Side-chain replacements in a minibinder against 6-carboxy-5,6,7,8-tetrahydropterin synthase

The target is 6-carboxy-5,6,7,8-tetrahydropterin synthase from Caldilineae.

Target sequence: MYTLAIRRSFIAQRLPAAGGREGGLRSHHYLAEFMLEGEGLDSNGYLVDFEDLGVQVEAVIDAFRDQTLDEIDAFAGLHPSIELFSRILCQRLDDLLYAPNVAAISIKLWEDEQAWAAYDLERA

Starting binder sequence: MRREPPPDLPFEIEALVAQREDGDDTIAIYRTVRGELWAVRINGRNPQEYAYQQILPEVVDRIVPQ

Here is the predicted structure of the unmutated complex.
């Protein structure tokens, strides 16, 4: 079993959850850690090339960086909780990534260095 | 001066095997106390942004050429 992790940080804005006492839009710091796992290496001896993966992860994040999450269609009108956000980010990387030797993708998503959620995806 | 390793790596470092710079990034190869080799790429402008993966010995010179 080979393992790769990649971490990226970004700022996005969202409204507080229902019952928000201070009201209004707030900026939040997100740290996304994607973990990839697989049994085989590619022809260059990597699970995934760092530079190629970096481009793919940045492409996923760029849809949300500096945006108001409550306005993004990906959340389908639901509150952009870190649980839902982690699933969306993980599924988007899975859609974008061409790496047939990667069997699983997971994410840990931190908000403001205080709370985190995770999502695990096994690839077909 | 060598860049300090990221704090949350899933392995215990025994030695720095090789290091190079690629623009603002640092690429380091560590050997673990268990004898594994890991490549770590660290964003010098934002050190909380890093990547790591276990590698085979034959890949070392490809990542950090002599």
């Amino acid at each position: 079993m080979y393992t790769l992790a990649i971490r990226r940080s970004f700022i996005a804005q969202r409204l507080p959850a229902a019952g928000g006492r201070e009201g209004g839009l707030r900026s939040h710091h997100y740290l996304a850690e994607f973990m990839l796992e697989g049994e085989g290496l590619d022809s260059n001896g990597y699970l995934v090339d760092f530079e190629d993966l970096g481009v793919q992860v940045e492409a996923v994040i760029d849809a949300f960086r500096d945006q108001t999450l409550d306005e993004i269609d990906a959340f389908a009108g639901l509150h952009p909780s870190i649980e839902l956000f982690s699933r969306i980010l993980c599924q988007r990387l899975d859609d974008l990534l061409y790496a047939p030797n990667v069997a699983a993708i997971s994410i840990k998503l931190w908000e403001d260095e205080q709370a985190w959620a995770a999502y695990d995806l096994e690839r077909a | 001066m060598r860049r300090e390793p990221p704090p949350d790596l899933p392995f215990e470092i025994e030695a720095l095997v090789a290091q190079r710079e690629d623009g603002d990034d640092t690429i380091a190869i560590y050997r673990t106390v268990r004898g594994e080799l890991w490549a770590v790429r660290i964003n010098g402008r934002n050190p909380q942004e890093y990547a790591y993966q276990q590698i085979l010995p034959e890949v070392v010179d490809r990542i950090v050429p002599q």

All structures and outcomes described here are computed predictions, and none has been checked by experiment.

1. The first mutant changes binder alanine 51 to leucine and arginine 62 to aspartate. Predicted binding is far weaker than for the parent, the best design so far, so both replacements are discarded. In the parent, Ala51 on strand 4 rests against target Ile6 and Phe50, while Arg62 on the helix hydrogen-bonds to target Asn44. The mutant cannot be placed reliably on the target, and neither replacement can be blamed alone.

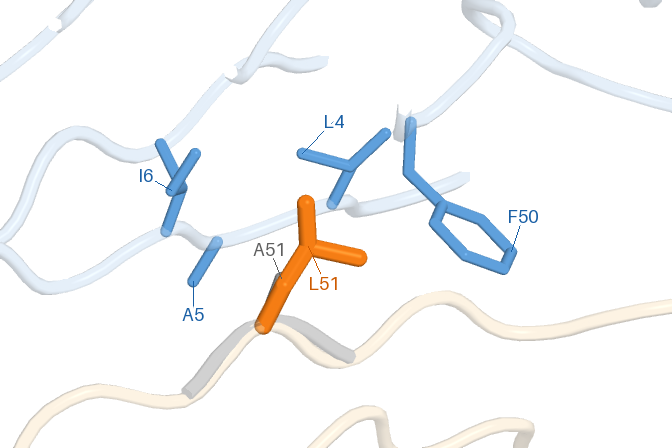
Alanine 51 to leucine, with the old side chain gray, the new one orange, and target Leu4, Ala5, Ile6 and Phe50 blue. The close-ups each come from a single predicted structure, whose polar contacts are dashed; the text counts only contacts that most of the models share.

2. Changing alanine 51 to valine and isoleucine 63 to aspartate is predicted to diminish binding greatly. The parent's helix residue Ile63 lies against target Tyr46. A charge beside that ring could be costly, as could a branched side chain at position 51, but there is no dependable model of the complex to consult.

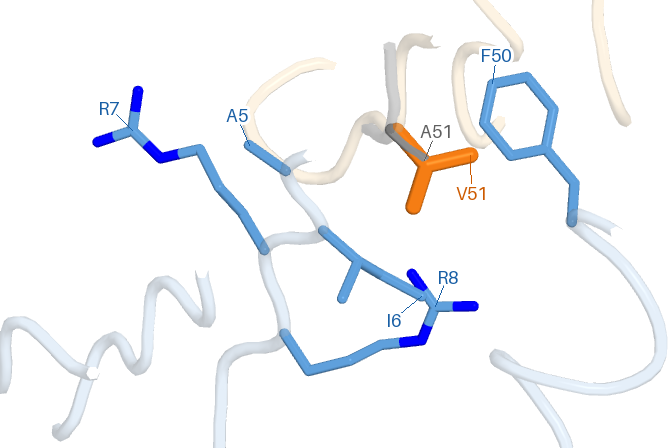
Alanine 51 to valine, overlaid on the parent's pose, with target Ile6, Arg7, Arg8 and Phe50.

3. This mutant combines tyrosine 52 to isoleucine with valine 59 to glutamate, and it underperforms badly in silico. Binder Tyr52 pairs its backbone with target Ala5, and Val59 sits against target Gly45 and Tyr46. Losing a ring and partly burying a charge are both plausible costs, although the mutant's position on the target is uncertain.

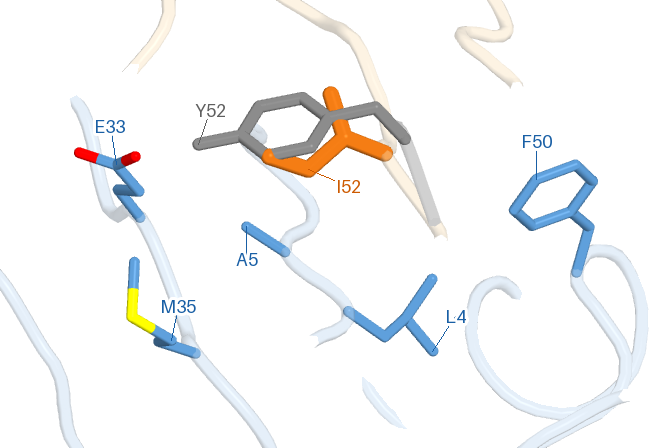
Tyrosine 52 to isoleucine, near target Ala5, Glu33 and Met35.

4. With leucine 56 to tryptophan, predicted binding is weaker. This loop residue keeps its contact with target Leu41 and now reaches Gly45, while elsewhere binder Asp8 loses its salt bridge to target Arg7. The bulky indole may shift the binder, showing that a wider contact need not be a better one.

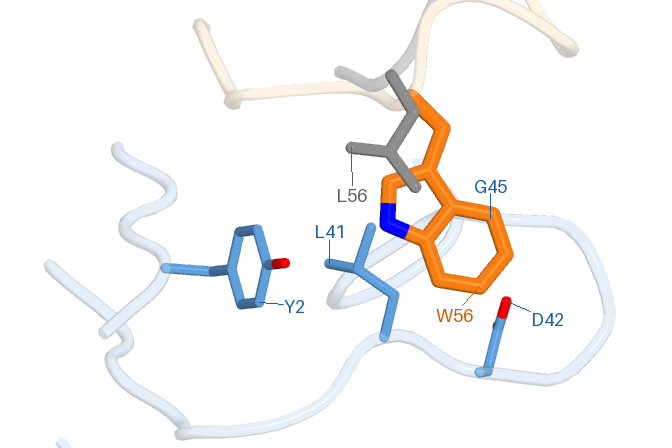
Leucine 56 to tryptophan, with target Tyr2, Leu41, Asp42 and Gly45.

5. Arginine 62 to isoleucine underperforms in silico. The hydrogen bonds and packing with target Asn44 disappear, Ile62 only grazes target Tyr46, and binder Val59 loses touch with that ring. The site appears to suit a long hydrogen-bond donor, a role that neither isoleucine nor the earlier aspartate can fill.

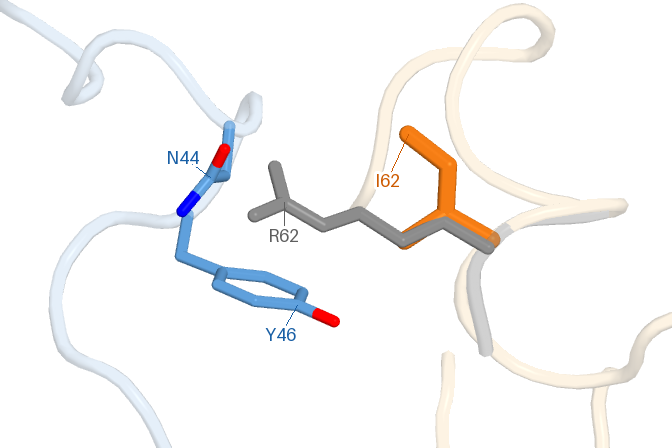
Arginine 62 to isoleucine, beside target Asn44 and Tyr46.

6. Tyrosine 50 to valine is paired with alanine 51 to leucine, and predicted binding is weaker. Binder Val50 keeps its backbone pairing with target Arg7 but lacks tyrosine's additional hydrogen bond. Leu51 adds contact with target Leu4, while binder Arg41 leaves target Phe50 and the Asp8 salt bridge breaks. Leucine can therefore be accommodated at position 51, perhaps at its neighbors' expense.

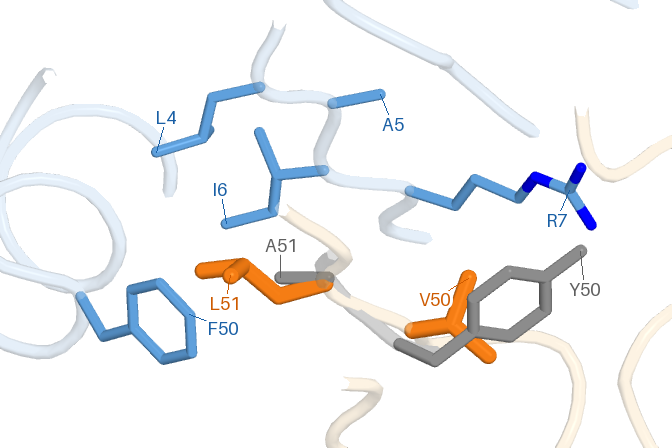
Alanine 51 to leucine and tyrosine 50 to valine, with target Leu4, Ile6, Arg7 and Phe50.

7. Together, arginine 41 to tyrosine and asparagine 46 to threonine are predicted to diminish binding sharply. In the parent, Arg41 on strand 3 leans on target Phe50, and the loop residue Asn46 hydrogen-bonds to target Ser9. Either contact may depend on side-chain shape and reach, but no trustworthy complex emerges to show this.

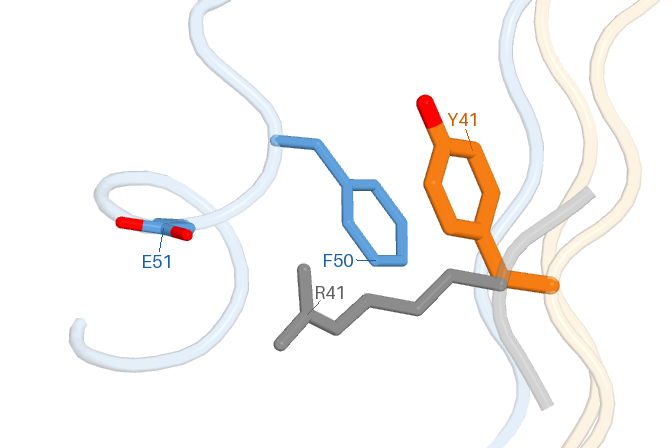
Arginine 41 to tyrosine, near target Phe50 and Glu51.

8. When glutamate 49 to glutamine accompanies alanine 51 to leucine, predicted binding is much weaker. Binder Glu49 normally touches target Arg8 and hydrogen-bonds to Ser9, whereas this mutant has no well-defined binding mode. Every mutant that enlarges Ala51 has fared worse, which suggests limited room there, though each also carries another replacement.

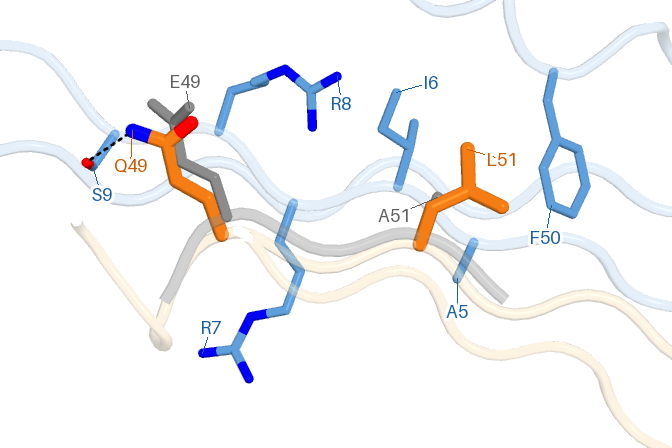
Glutamate 49 to glutamine and alanine 51 to leucine, with target Ile6, Arg8, Ser9 and Phe50.

9. This mutant combines glutamine 54 to serine with leucine 56 to isoleucine, and it outperforms the parent in silico. Where Gln54 hardly reaches target Thr3, Ser54 pairs backbones with it and adds a further hydrogen bond to its main chain. Ile56 contacts target Tyr2 as well as Leu41. Elsewhere, binder Trp38 meets target Thr3 and binder Tyr52 bonds to target Glu33, although binder Gln53 and Arg62 give up some contact. Longer strand pairing and a snugger loop may both contribute. The mutant becomes the parent.

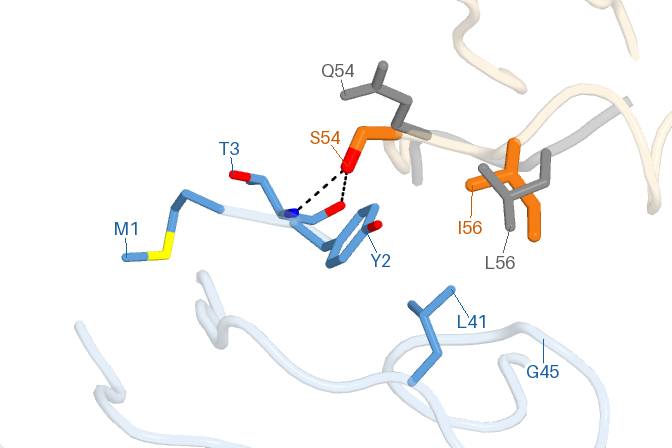
Leucine 56 to isoleucine and glutamine 54 to serine, with target Tyr2, Thr3 and Leu41.

10. Glutamate 49 to glutamine, now on its own, is predicted to diminish binding. The amide preserves the hydrogen bonds to target Ser9 but no longer lies against Arg7, and binder Tyr52 loses its bond to target Glu33. A negative charge probably helps beside the target's Arg7 and Arg8.

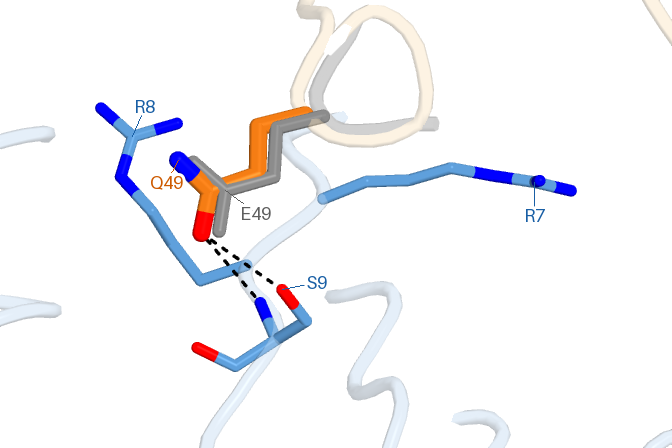
Glutamate 49 to glutamine, beside target Arg7, Arg8 and Ser9.

11. With tryptophan 38 to leucine and serine 54 to histidine, predicted binding is weaker. His54 retains the backbone pairing and engages target Thr3 more extensively, but Leu38 makes no lasting contact in place of tryptophan's with Thr3. Binder Glu49 also loses target Arg7, and binder Tyr52 its bond to target Glu33. These losses seem to outweigh whatever histidine adds.

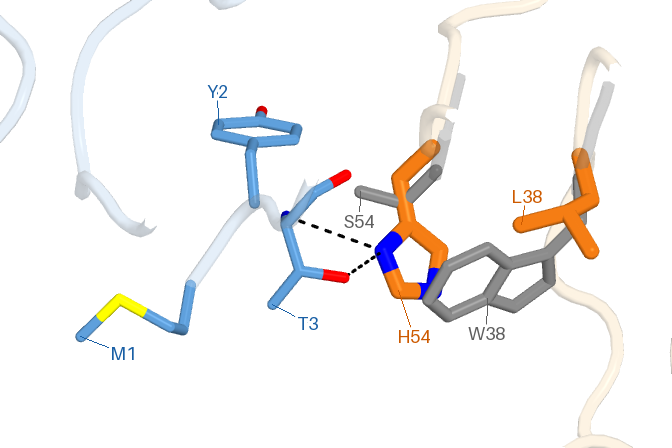
Serine 54 to histidine and tryptophan 38 to leucine, with target Met1, Tyr2 and Thr3.

12. Glutamate 49 to aspartate underperforms in silico. The charge and the bonds to target Ser9 survive, yet the packing on target Arg7 and the bond from binder Tyr52 to target Glu33 vanish, just as with glutamine. Taken together, the two mutants suggest that this position needs both glutamate's charge and its length.

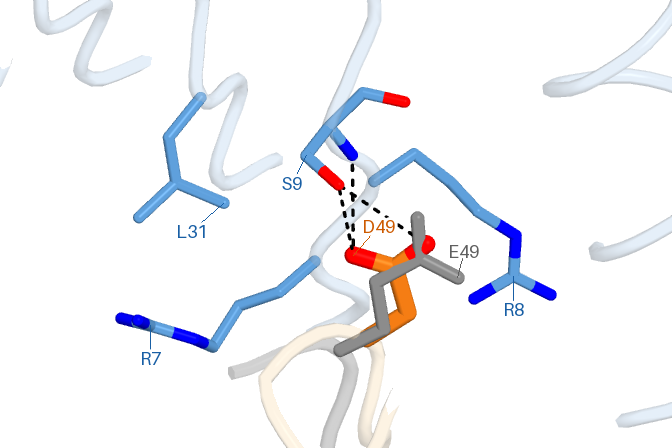
Glutamate 49 to aspartate, with target Arg7, Arg8, Ser9 and Leu31.

13. Changing glutamine 53 to glutamate and isoleucine 63 to tyrosine is predicted to diminish binding. The new residues touch target Leu4 and Tyr46 respectively, as the old ones do, and binder Asp22 even escapes a like-charge approach to target Glu51. The contacts thus leave the result unexplained, though a charge against nonpolar Leu4 is a possible cost.

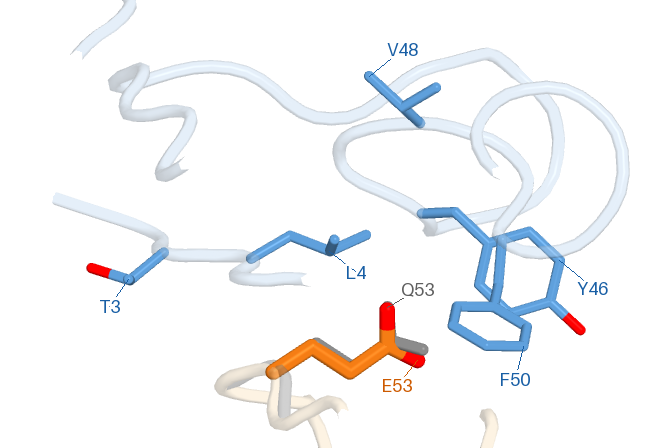
Glutamine 53 to glutamate, among target Leu4, Tyr46, Val48 and Phe50.

14. A mutant carrying glutamine 53 to asparagine and valine 59 to isoleucine underperforms in silico. Asn53 still meets target Leu4, and Ile59 still covers target Gly45 and Tyr46. One side chain loses a carbon and the other gains one, but the unchanged contacts offer no reason for the decline.

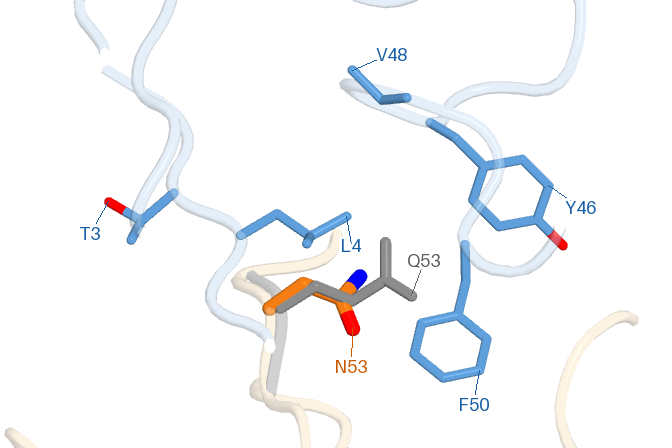
Glutamine 53 to asparagine, among target Leu4, Tyr46, Val48 and Phe50.

15. Arginine 41 to phenylalanine comes with tyrosine 52 to isoleucine, and predicted binding is far weaker. The parent's Arg41 contacts target Phe50, while its Tyr52 spans target Ala5 and Met35 and hydrogen-bonds to Glu33. Isoleucine has neither that reach nor a hydroxyl, which may matter, but the mutant yields no credible arrangement and the two effects cannot be separated.

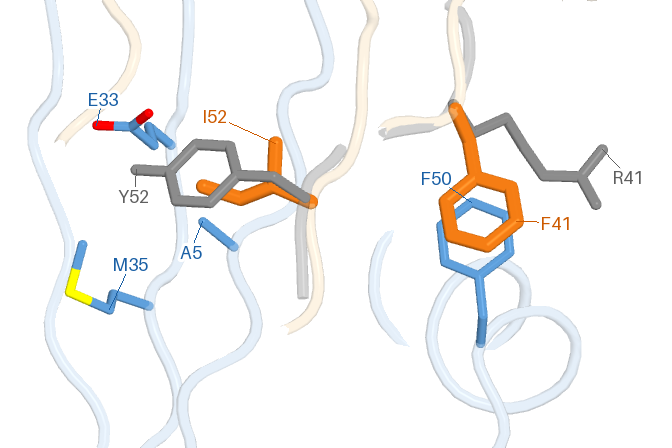
Tyrosine 52 to isoleucine and arginine 41 to phenylalanine, with target Ala5, Glu33, Met35 and Phe50.

16. Isoleucine 63 to leucine is predicted to boost binding. Both isomers rest on target Tyr46, so the contacts do not account for the gain. Moving the branch away from the backbone may improve the fit against the ring, and leucine generally favors helices more than isoleucine does. Leu63 joins Ser54 and Ile56 in the parent.

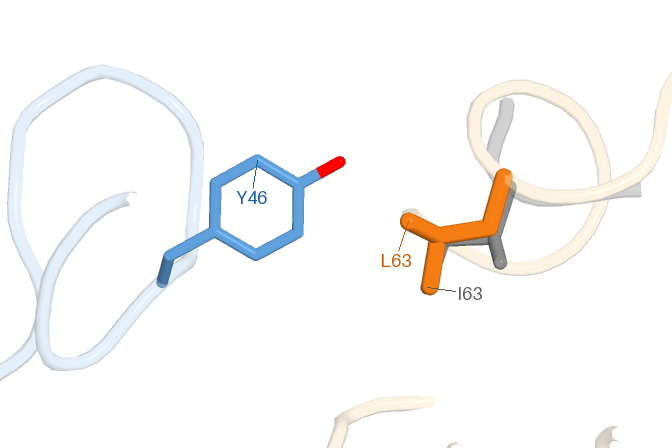
Isoleucine 63 to leucine, beside target Tyr46.

17. With tyrosine 50 to valine alone, predicted binding is weaker. Backbone pairing with target Arg7 persists, but the side chain's packing and hydrogen bond are gone, and binder Glu49 also slips off Arg7. New bonds to that arginine from the backbones of binder Pro7 and Asp8 apparently fail to compensate. Valine is probably too short to support the arginine as a ring does.

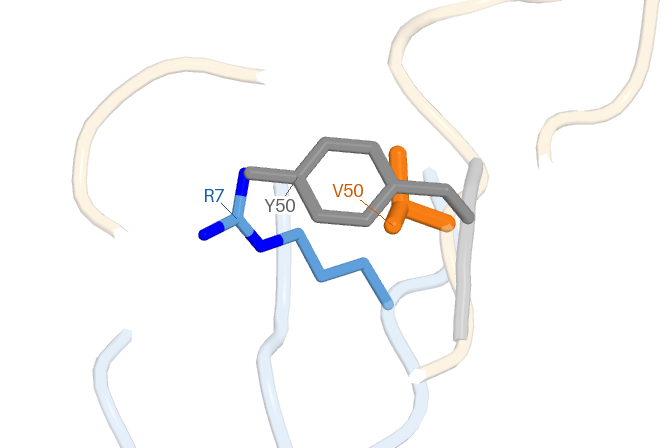
Tyrosine 50 to valine, beside target Arg7.

18. Glutamine 48 to glutamate is paired with tyrosine 50 to phenylalanine, and the mutant outperforms the parent in silico. Gln48 only brushes the target, whereas Glu48 hydrogen-bonds to target Ser9 and His29 and nestles against Ser9 and Leu31, despite the like charge of nearby target Glu113. Binder Phe50 keeps the backbone pairing and packing with target Arg7, so the hydroxyl appears dispensable here. The newly anchored loop is a plausible source of the gain, though neither replacement is tested alone. Both pass into the parent.

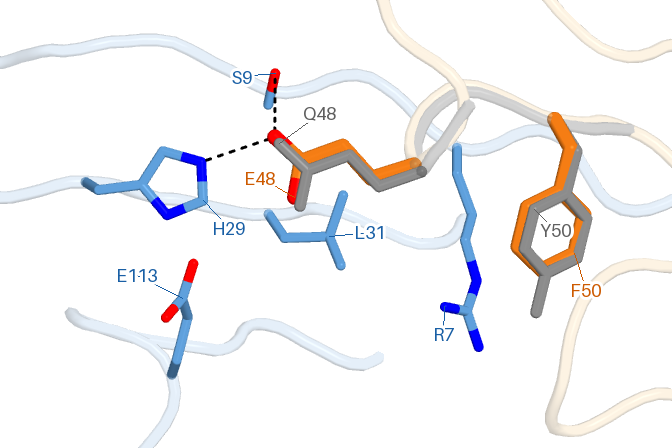
Glutamine 48 to glutamate and tyrosine 50 to phenylalanine, with target Arg7, Ser9, His29, Leu31 and Glu113.

19. Changing arginine 41 to lysine and tyrosine 52 to leucine is predicted to diminish binding. Lys41 maintains contact with target Phe50. Leu52 holds on to target Ala5 but loses the packing on Glu33 and Met35 and the hydrogen bond to Glu33. New contacts from binder Ala39 and Gln53 do not rescue the mutant. The missing tyrosine is the likelier cause, although lysine may contribute.

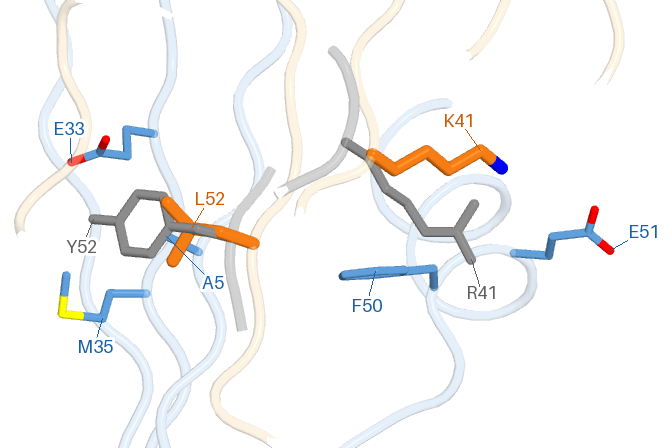
Tyrosine 52 to leucine and arginine 41 to lysine, with target Ala5, Glu33, Met35 and Phe50.

The best design overall is mutant 18, which differs from the start by Glu48, Phe50, Ser54, Ile56 and Leu63. Its predicted binding is far stronger than the starting binder's, and its interface is modelled with confidence.

Final binder sequence: MRREPPPDLPFEIEALVAQREDGDDTIAIYRTVRGELWAVRINGRNPEEFAYQSIIPEVVDRLVPQ

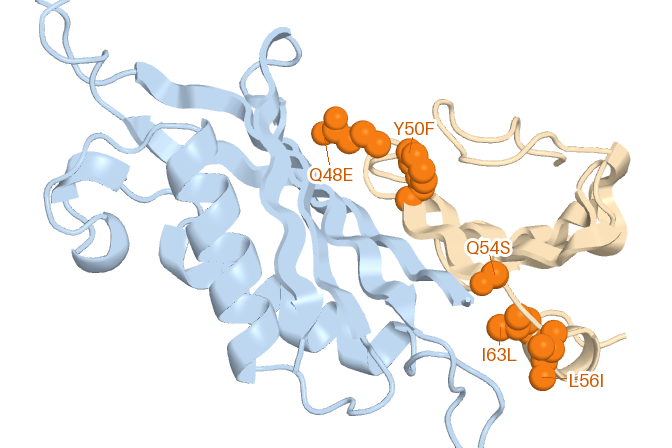
The whole final complex, with the target pale blue, the binder pale orange, and side chains that differ from the start as orange spheres.

The predictions favor a binder that lays a strand alongside the target's N-terminal strand, with binder positions 50, 52 and 54 pairing backbones with target Arg7, Ala5 and Thr3. Along it they prefer an aromatic ring at 50 to support target Arg7, and tyrosine at 52 to reach target Glu33 and Met35. Alanine at 51, glutamine at 53 and serine at 54 complete the strand, while binder Trp38 and Arg41 cover target Thr3 and Phe50. Apart from position 50, these preferences rest on paired replacements and are less certain.

Before the strand, the models favor glutamates at binder positions 48 and 49, the first facing target Ser9 and His29 and the second target Arg7, Arg8 and Ser9. After it they favor moderately sized aliphatic residues: Ile56 against target Tyr2 and Leu41, and Val59 and Leu63 around target Tyr46. Binder Arg62 supplies a long hydrogen-bond donor for target Asn44.

The predictions argue against shortening or neutralizing binder Glu49, removing the ring at 50, or placing tryptophan at 56 or isoleucine at 62. More tentatively, they discourage enlarging Ala51, making position 52 aliphatic, and putting acidic side chains at the packing positions 53, 59 and 63.